# Design review: a nanobody against a Flavobacteriaceae carboxypeptidase-like protein

Target, a carboxypeptidase-like protein from Flavobacteriaceae (possibly a single domain): MKHIFLIFAFLSSAIMFAQDGATIKGNVLDLEANNTPLEMARVSIKETGDKTISDQEGNFTLKGLNPGTYTVSLSFVGYETKTIEVNVAANHTTQIKESLGANTLSLDALMLTLASSDKNETATITTASN

Starting nanobody: QVQLQESGGGLVQAGGSLRLSCAASGSIDNIIWSGWYRQAPGKLRELVAAILRKGGTVYADSVKGRFTISRDNAKNTVYLQMNSLKAEDTAVYYCNAIFLEDFEFVGYWGQGTQVTVSS

Structure prediction before any mutation:
């Protein structure tokens, strides 16, 4: 009876060791709209492939990271992509606040790329009626 | 799916004005970018103006000060006010809307409306 309880207690303790990694929280602002929140900005980590998007308040969260240094990419259609290095520590939330802006040349190049690679044109099923 | 319908094109004399409209219907909740492109015969399609979900605007250098993009959210309609029109503005004008779908930017196009500027 004693040995069964000891084994159960060790199993319960092992479950609790699956704890937090580091967290990055951020806020993305729109330079083109007087630093109001930028919704639907893409956020990614080069080293892990983790990705998310900013919400209506411009906020994002990336959780479960090992401690270390990460390259965070912030992008939005027609805006210049910003990359930043972020150092994170175990059981710590690192907060970042970044502004993205459009550049006329950068916007033109991006829109040209989207226009040339668009897969979501009106699909017309053309019936050949001869 | 999103449907875009342009209107307001036509024939106008140089120095005149036109207002283009682009009405969007369908699943419009995730439009992040709306704008106007134009294509003249034998040329590549080029950006004219764009308006972001939160109101930021971008213009091609060739139209700055003459064209104004605006949006009526209640009507789900984007407008291009074109003033001081020149022969060089003659083109088919296409409405475009961009969505973020599965972490990718995806574009939708209208069928186009002809603008012809006579001198």
């Amino acid at each position: 009876m004693k040995h069964i309880f000891l084994i159960f207690a060790f199993l319960s303790s092992a479950i609790m060791f699956a704890q937090d990694g580091a967290t990055i929280k951020g806020n993305v602002l729109d330079l083109e709209a007087n630093n109001t929140p930028l919704e639907m900005a893409r956020v990614s980590i080069k080293e892990t492939g983790d990705k998310t998007i900013s919400d209506q308040e411009g906020n994002f969260t990336l959780k479960g990271l090992n401690p270390g240094t990460y390259t965070v990419s912030l992008s939005f259609v027609g805006y210049e992509t910003k990359t930043i290095e972020v150092n994170v520590a175990a059981n710590h939330t690192t907060q970042i606040k970044e502004s993205l802006g459009a550049n006329t040349l950068s916007l033109d190049a991006l829109m040209l790329t989207l226009a040339s690679s668009d897969k979501n044109e009106t699909a017309t099923i053309t019936t050949a009626s001869n | 799916q999103v449907q875009l319908q342009e209107s307001g094109g036509g024939l106008v004399q140089a120095g005149g004005s036109l207002r283009l409209s682009c009405a969007a219907s369908g699943s419009i909740d995730n439009i992040i970018w709306s704008g106007w492109y134009r294509q003249a015969p034998g040329k590549l399609r080029e950006l004219v103006a764009a308006i972001l979900r939160k109101g930021g605007t971008v213009y091609a250098d060739s139209v700055k000060g003459r064209f104004t993009i605006s949006r009526d959210n209640a009507k789900n309609t984007v407008y291009l006010q074109m003033n001081s029109l020149k022969a060089e503005d003659t083109a088919v004008y296409y409405c475009n809307a961009i969505f973020l779908e599965d972490f990718e930017f995806v574009g939708y196009w209208g069928q186009g409306t002809q603008v012809t500027v006579s001198s």

The site combined target strand residues Met40, Arg42 and Ile53, a loop carrying Phe76 and Val77, and a helical patch around Leu107 and Met111. The nanobody's CDR3 covered the strands and loop, while its Trp33 bridged loop and helix. Numbering is sequential along each chain and follows no antibody scheme.

All structures and binding changes here were predicted by computer, not measured.

## F103W, F105Y and G107S

According to the prediction, F103W, F105Y and G107S made the binder better at holding the target. In CDR3, Trp103 added contact with target Ser44, Tyr105's new hydroxyl bonded to the backbone of target Val77, and Ser107 grazed target Asn120. The pose shifted, and no single edit could be credited. All three were carried forward.

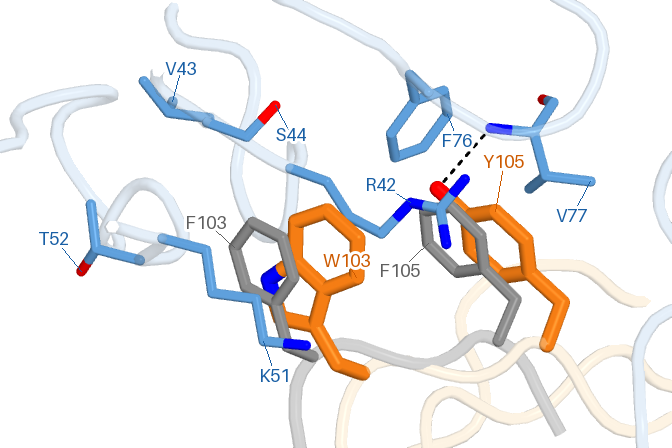
F105Y and F103W near target Arg42, Ser44 and Val77, with old side chains gray, new ones orange and target residues blue. Only one of the repeated predictions is pictured each time, with dashes for its possible hydrogen bonds; the text goes by what most predictions agree on, which may be fewer bonds.

## L100Y

Swapping in L100Y left an about equally good predicted binder. In CDR3, Leu100 had rested against target Met40, Arg42 and Ile53, whereas tyrosine kept only Ile53. Contacts gained in the shifted pose, such as binder Trp109 against target Leu114, may have compensated. Leucine stayed.

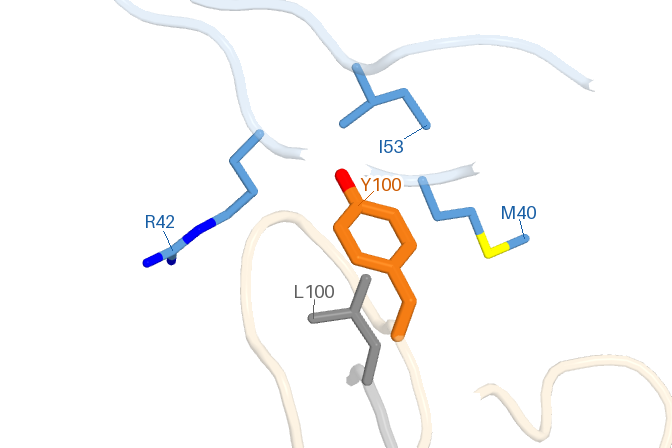
L100Y beside target Met40, Arg42 and Ile53.

## D29S and L100D

For the D29S and L100D mutant, predicted binding deteriorated sharply. The binder could not be placed reliably, so its new contacts were unknown. Its Asp29 had made no consistent contact, which cast suspicion on L100D: a short, charged side chain would poorly replace leucine against target Met40 and Ile53. Both edits were dropped.

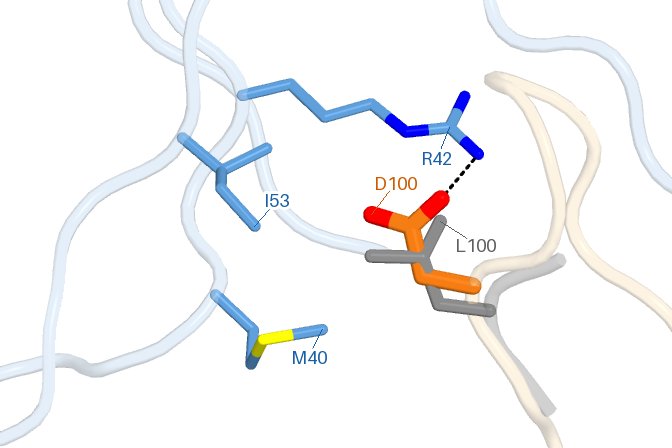
L100D with target Met40, Arg42 and Ile53.

## N30L, I98L and F99A

In this binder, N30L, I98L and F99A did not appreciably alter modelled binding. Binder position 30 still skimmed target Met40, Leu98 covered target Val77 and Leu114 as isoleucine had, and position 99 had no lasting contact either way. These similar contacts fitted the outcome, although the pose moved. None of the edits was kept.

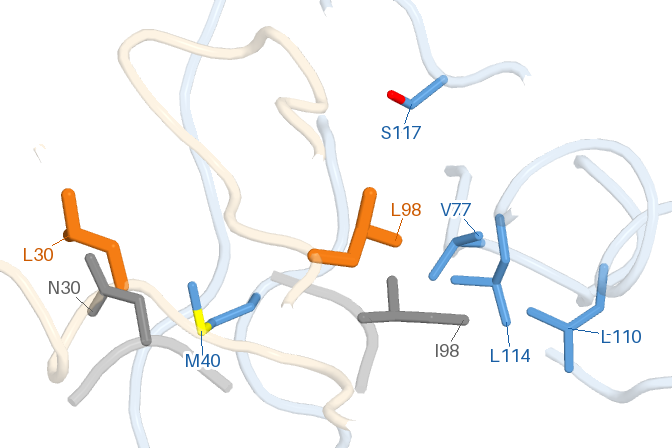
I98L and N30L with target Met40, Val77 and Leu114.

## R53K and L100E

The binder bearing R53K and L100E fell far short of the best design so far in the prediction, and had no trustworthy pose. In CDR2, Arg53 had formed a salt bridge with target Glu39. Lysine preserved that positive charge, so placing another acid at the binder's hydrophobic position 100 seemed the likelier cause, though neither edit was isolated. Both were discarded.

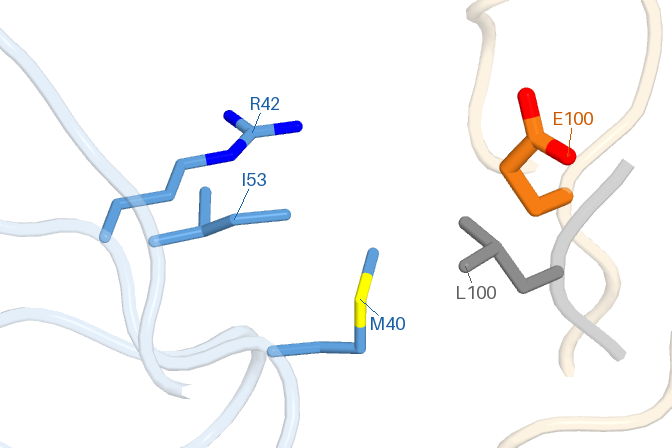
L100E with target Met40, Arg42 and Ile53.

## N30L, G56V and V106Q

In a word, the predicted result of N30L, G56V and V106Q was better. In CDR2, Val56 supplied a side chain that leaned on target Glu32, where glycine had made no stable contact. Binder position 106 went from brushing target Asn120 to lying against Lys119, while binder Leu30 remained marginal. The pose also shifted, bringing framework Tyr37 onto target Met111 and Leu114. The gain may have been shared, and all three edits were kept.

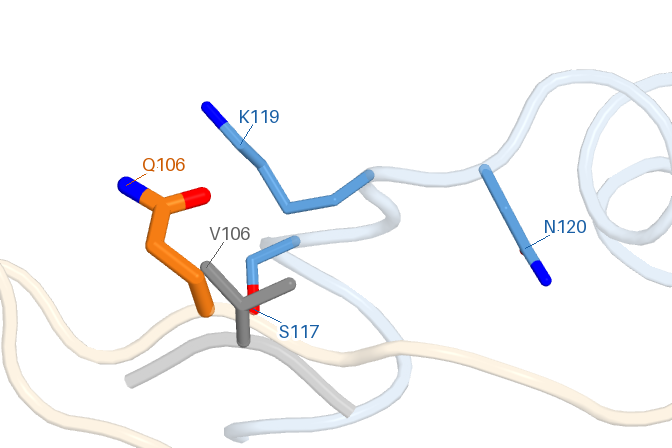
V106Q near target Ser117, Lys119 and Asn120.

## E101I, Y105Q and S107H

According to the prediction, E101I, Y105Q and S107H made the binder far worse at holding the target. No dependable pose emerged. Binder Tyr105 had lain against target Arg42, Val77 and Thr113, while binder Ser107 had paired backbones with target Lys119, which binder Glu101 only grazed. Losing the aromatic ring was a plausible but unproven cause. The mutant was set aside.

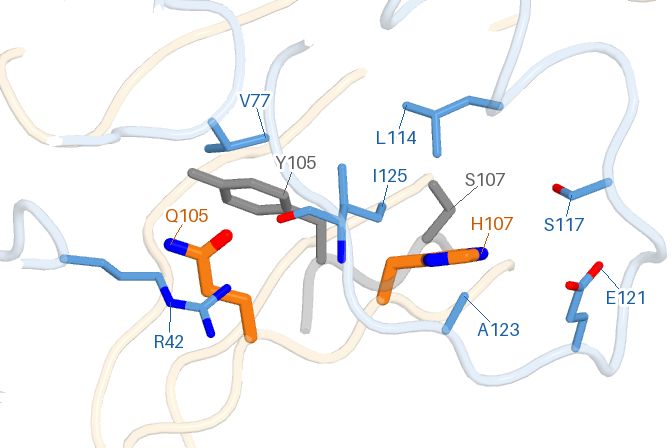
S107H and Y105Q with target Arg42, Val77, Leu114 and Ala123.

## W103F

Swapping in W103F produced a stronger predicted binder. The restored phenylalanine kept the backbone hydrogen bond to target Arg42 and added contacts with target Val43, Thr52 and Ile53, suggesting that the smaller ring sat better on the strands. Binder Tyr105 also traded its bond to the target's Val77 backbone for bonds to the Met40 and Ser75 backbones. The edit was kept, and it suggested that the first mutant had improved despite its tryptophan.

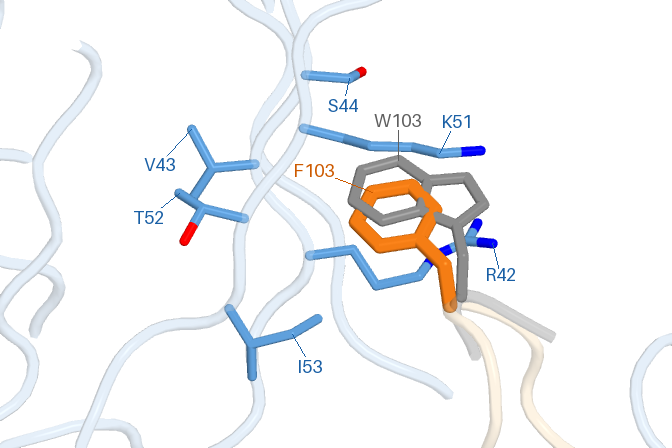
W103F against target Arg42, Val43, Thr52 and Ile53.

## V58K and Q106L

For the V58K and Q106L mutant, computed binding improved. In CDR2, Val58 had lacked a steady partner, whereas the longer, positive lysine formed a salt bridge with target Asp108 and lay along Met111. Binder position 106 exchanged a glancing contact with target Asp118 for packing against Thr124. As the pose moved, framework Arg45 bonded to the backbones of target Ala115 and Ser117. Either edit could have helped, and both were carried forward.

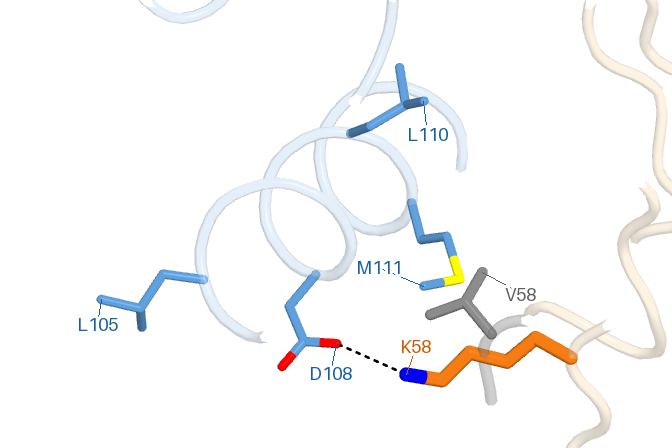
V58K beside target Asp108 and Met111.

## L30Q and S107G

In this binder, L30Q and S107G boosted predicted binding. In CDR1, Leu30 had pressed against target Glu39, while glutamine only brushed Glu39 and Met40. Binder Gly107 retained the backbone pairing with target Ala123 but lost serine's contact with Ile125. Elsewhere, binder Ala50 met target Met111 and binder Arg53 lost contacts. These changes did not clearly explain the gain. Both edits were kept.

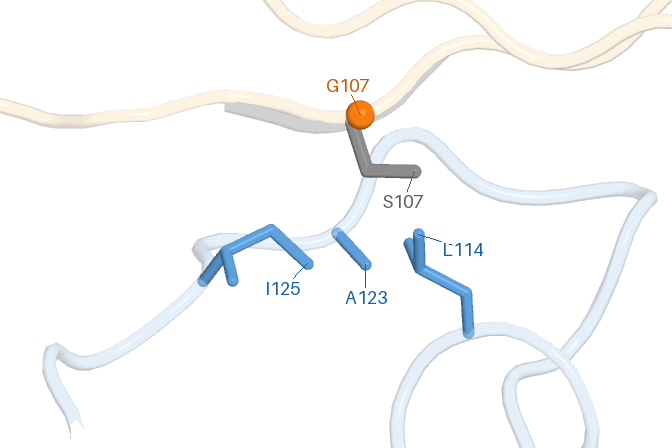
S107G near target Leu114, Ala123 and Ile125.

## W33I

The binder bearing W33I was predicted to underperform the best design so far by a wide margin. In CDR1, Trp33 had spanned target Val77, Leu107, Leu110 and Met111 and hydrogen-bonded to the Val77 backbone. Isoleucine, smaller and without a side-chain donor, kept only the Val77 packing, and the pose shifted. The indole apparently tied the target's loop and helix to the binder, and tryptophan was retained.

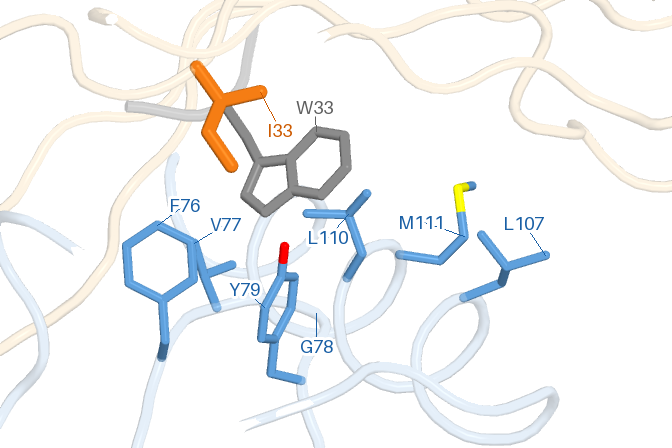
W33I among target Val77, Leu107, Leu110 and Met111.

## F103V and G107S

Summed up briefly, the prediction for F103V and G107S was much worse. Binder Val103 still touched target Lys51, Thr52 and Ile53 but lost both packing and hydrogen bonding with Arg42. Binder Ser107 lost the backbone pairing with target Ala123, and the shifted pose cost binder Trp33 its hydrogen bond. Serine had been tolerated earlier, making valine the likelier culprit. Neither edit was kept.

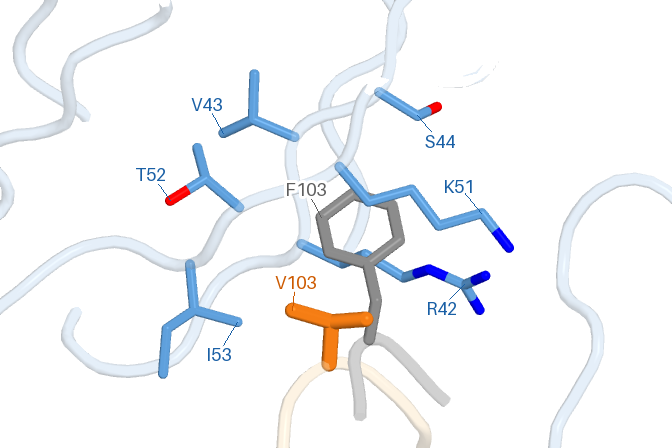
F103V with target Arg42, Lys51, Thr52 and Ile53.

## Y105F

According to the prediction, Y105F made the binder far worse at holding the target. Phenylalanine preserved the packing against target Arg42, Phe76, Val77 and Thr127, as well as the backbone pairing with Ile125. Only the hydrogen bonds to the target's Met40 and Ser75 backbones disappeared, strongly implicating the missing hydroxyl. Tyrosine stayed.

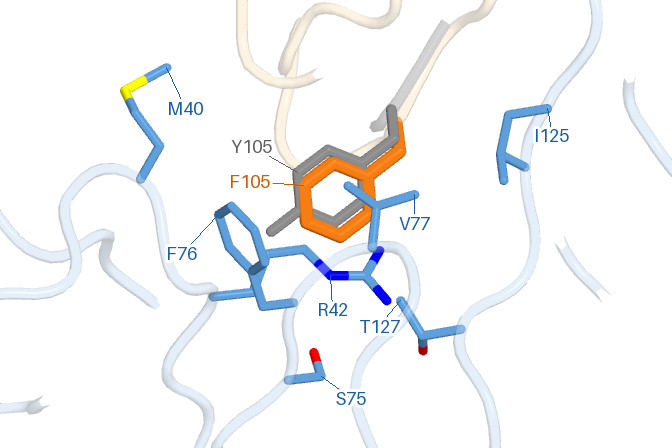
Y105F among target Met40, Arg42, Ser75, Phe76 and Val77.

## L100I and F103D

Swapping in L100I and F103D left a much weaker binder in the model. Both CDR3 positions stopped packing against target Arg42, and binder Asp103 also lost target Thr52, though its backbone hydrogen bond survived. Aspartate formed no salt bridge with target Arg42 or Lys51, suggesting that these residues served better as packing surfaces than as charge partners. Both edits were dropped.

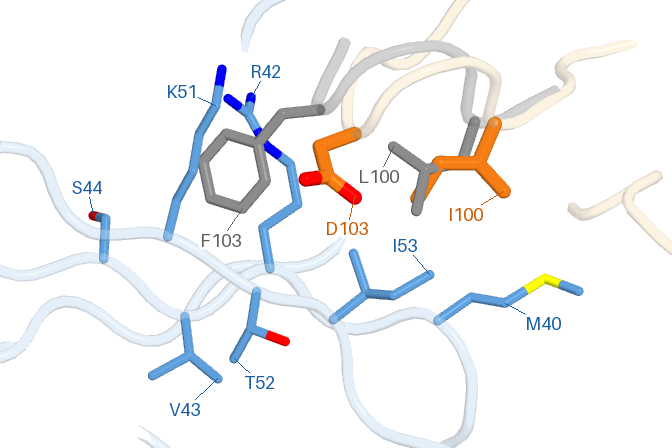
F103D and L100I with target Met40, Arg42, Lys51 and Ile53.

## F103L and L106R

For the F103L and L106R mutant, expected binding deteriorated severely. Binder Leu103 kept its backbone hydrogen bond but no longer covered target Arg42 or Thr52, hinting that a branched hydrophobe could not replace a flat ring. Binder Arg106 gave up leucine's contacts with target Thr122 and Thr124 and barely reached Thr113. Either loss could have mattered, and neither edit was kept.

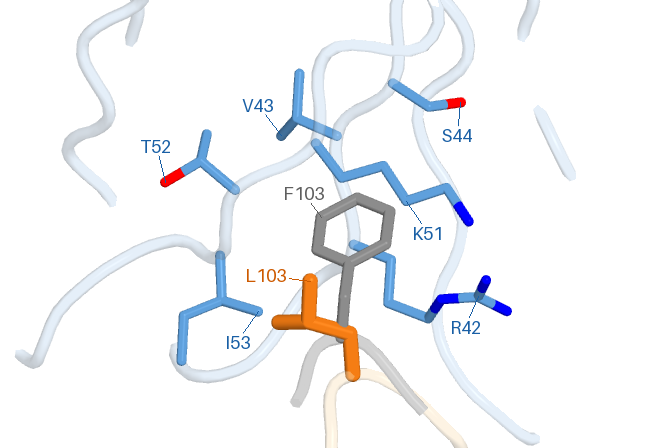
F103L with target Arg42, Lys51, Thr52 and Ile53.

## Final design: N30Q, G56V, V58K, F105Y and V106L

The best design overall emerged from the L30Q and S107G mutant and was predicted to bind far better than the start, with a confidently modelled interface. Binder positions 103 and 107 had returned to their original residues.

Final sequence: QVQLQESGGGLVQAGGSLRLSCAASGSIDQIIWSGWYRQAPGKLRELVAAILRKGVTKYADSVKGRFTISRDNAKNTVYLQMNSLKAEDTAVYYCNAIFLEDFEYLGYWGQGTQVTVSS

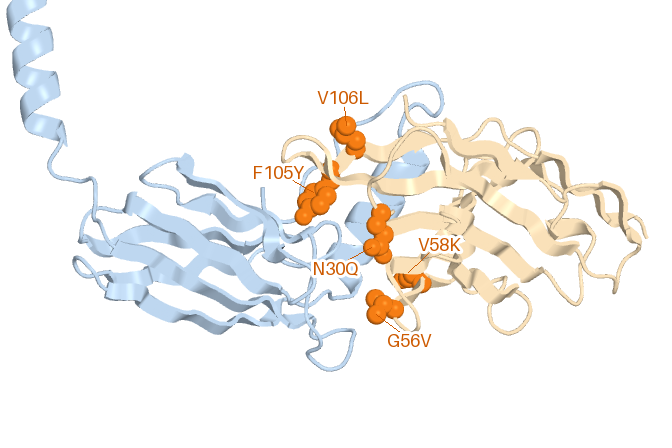
The final complex, with the target pale blue, the binder pale orange and side chains that differ from the start as orange spheres.

## What this target wanted from a binder

The predictions favored three aromatic binder residues, each supported by a single-edit comparison. Trp33 bridged target Val77 and the helix, Phe103 covered target Arg42 and the neighbouring strand residues, and Tyr105 offered its hydroxyl to the target backbone. Binder position 100 suited a hydrophobic side chain, with leucine and tyrosine about equal.

Around this core, the predictions favored binder Lys58 opposite target Asp108, along with binder Gln30, Val56, Leu106 and Gly107, although these were only tested in combinations.

The clearest things to avoid were replacing binder Trp33 with a smaller aliphatic residue and removing the Tyr105 hydroxyl. Every mutant with an acid at binder position 100 or a non-aromatic residue at 103 was also predicted to bind far worse, though each carried another edit.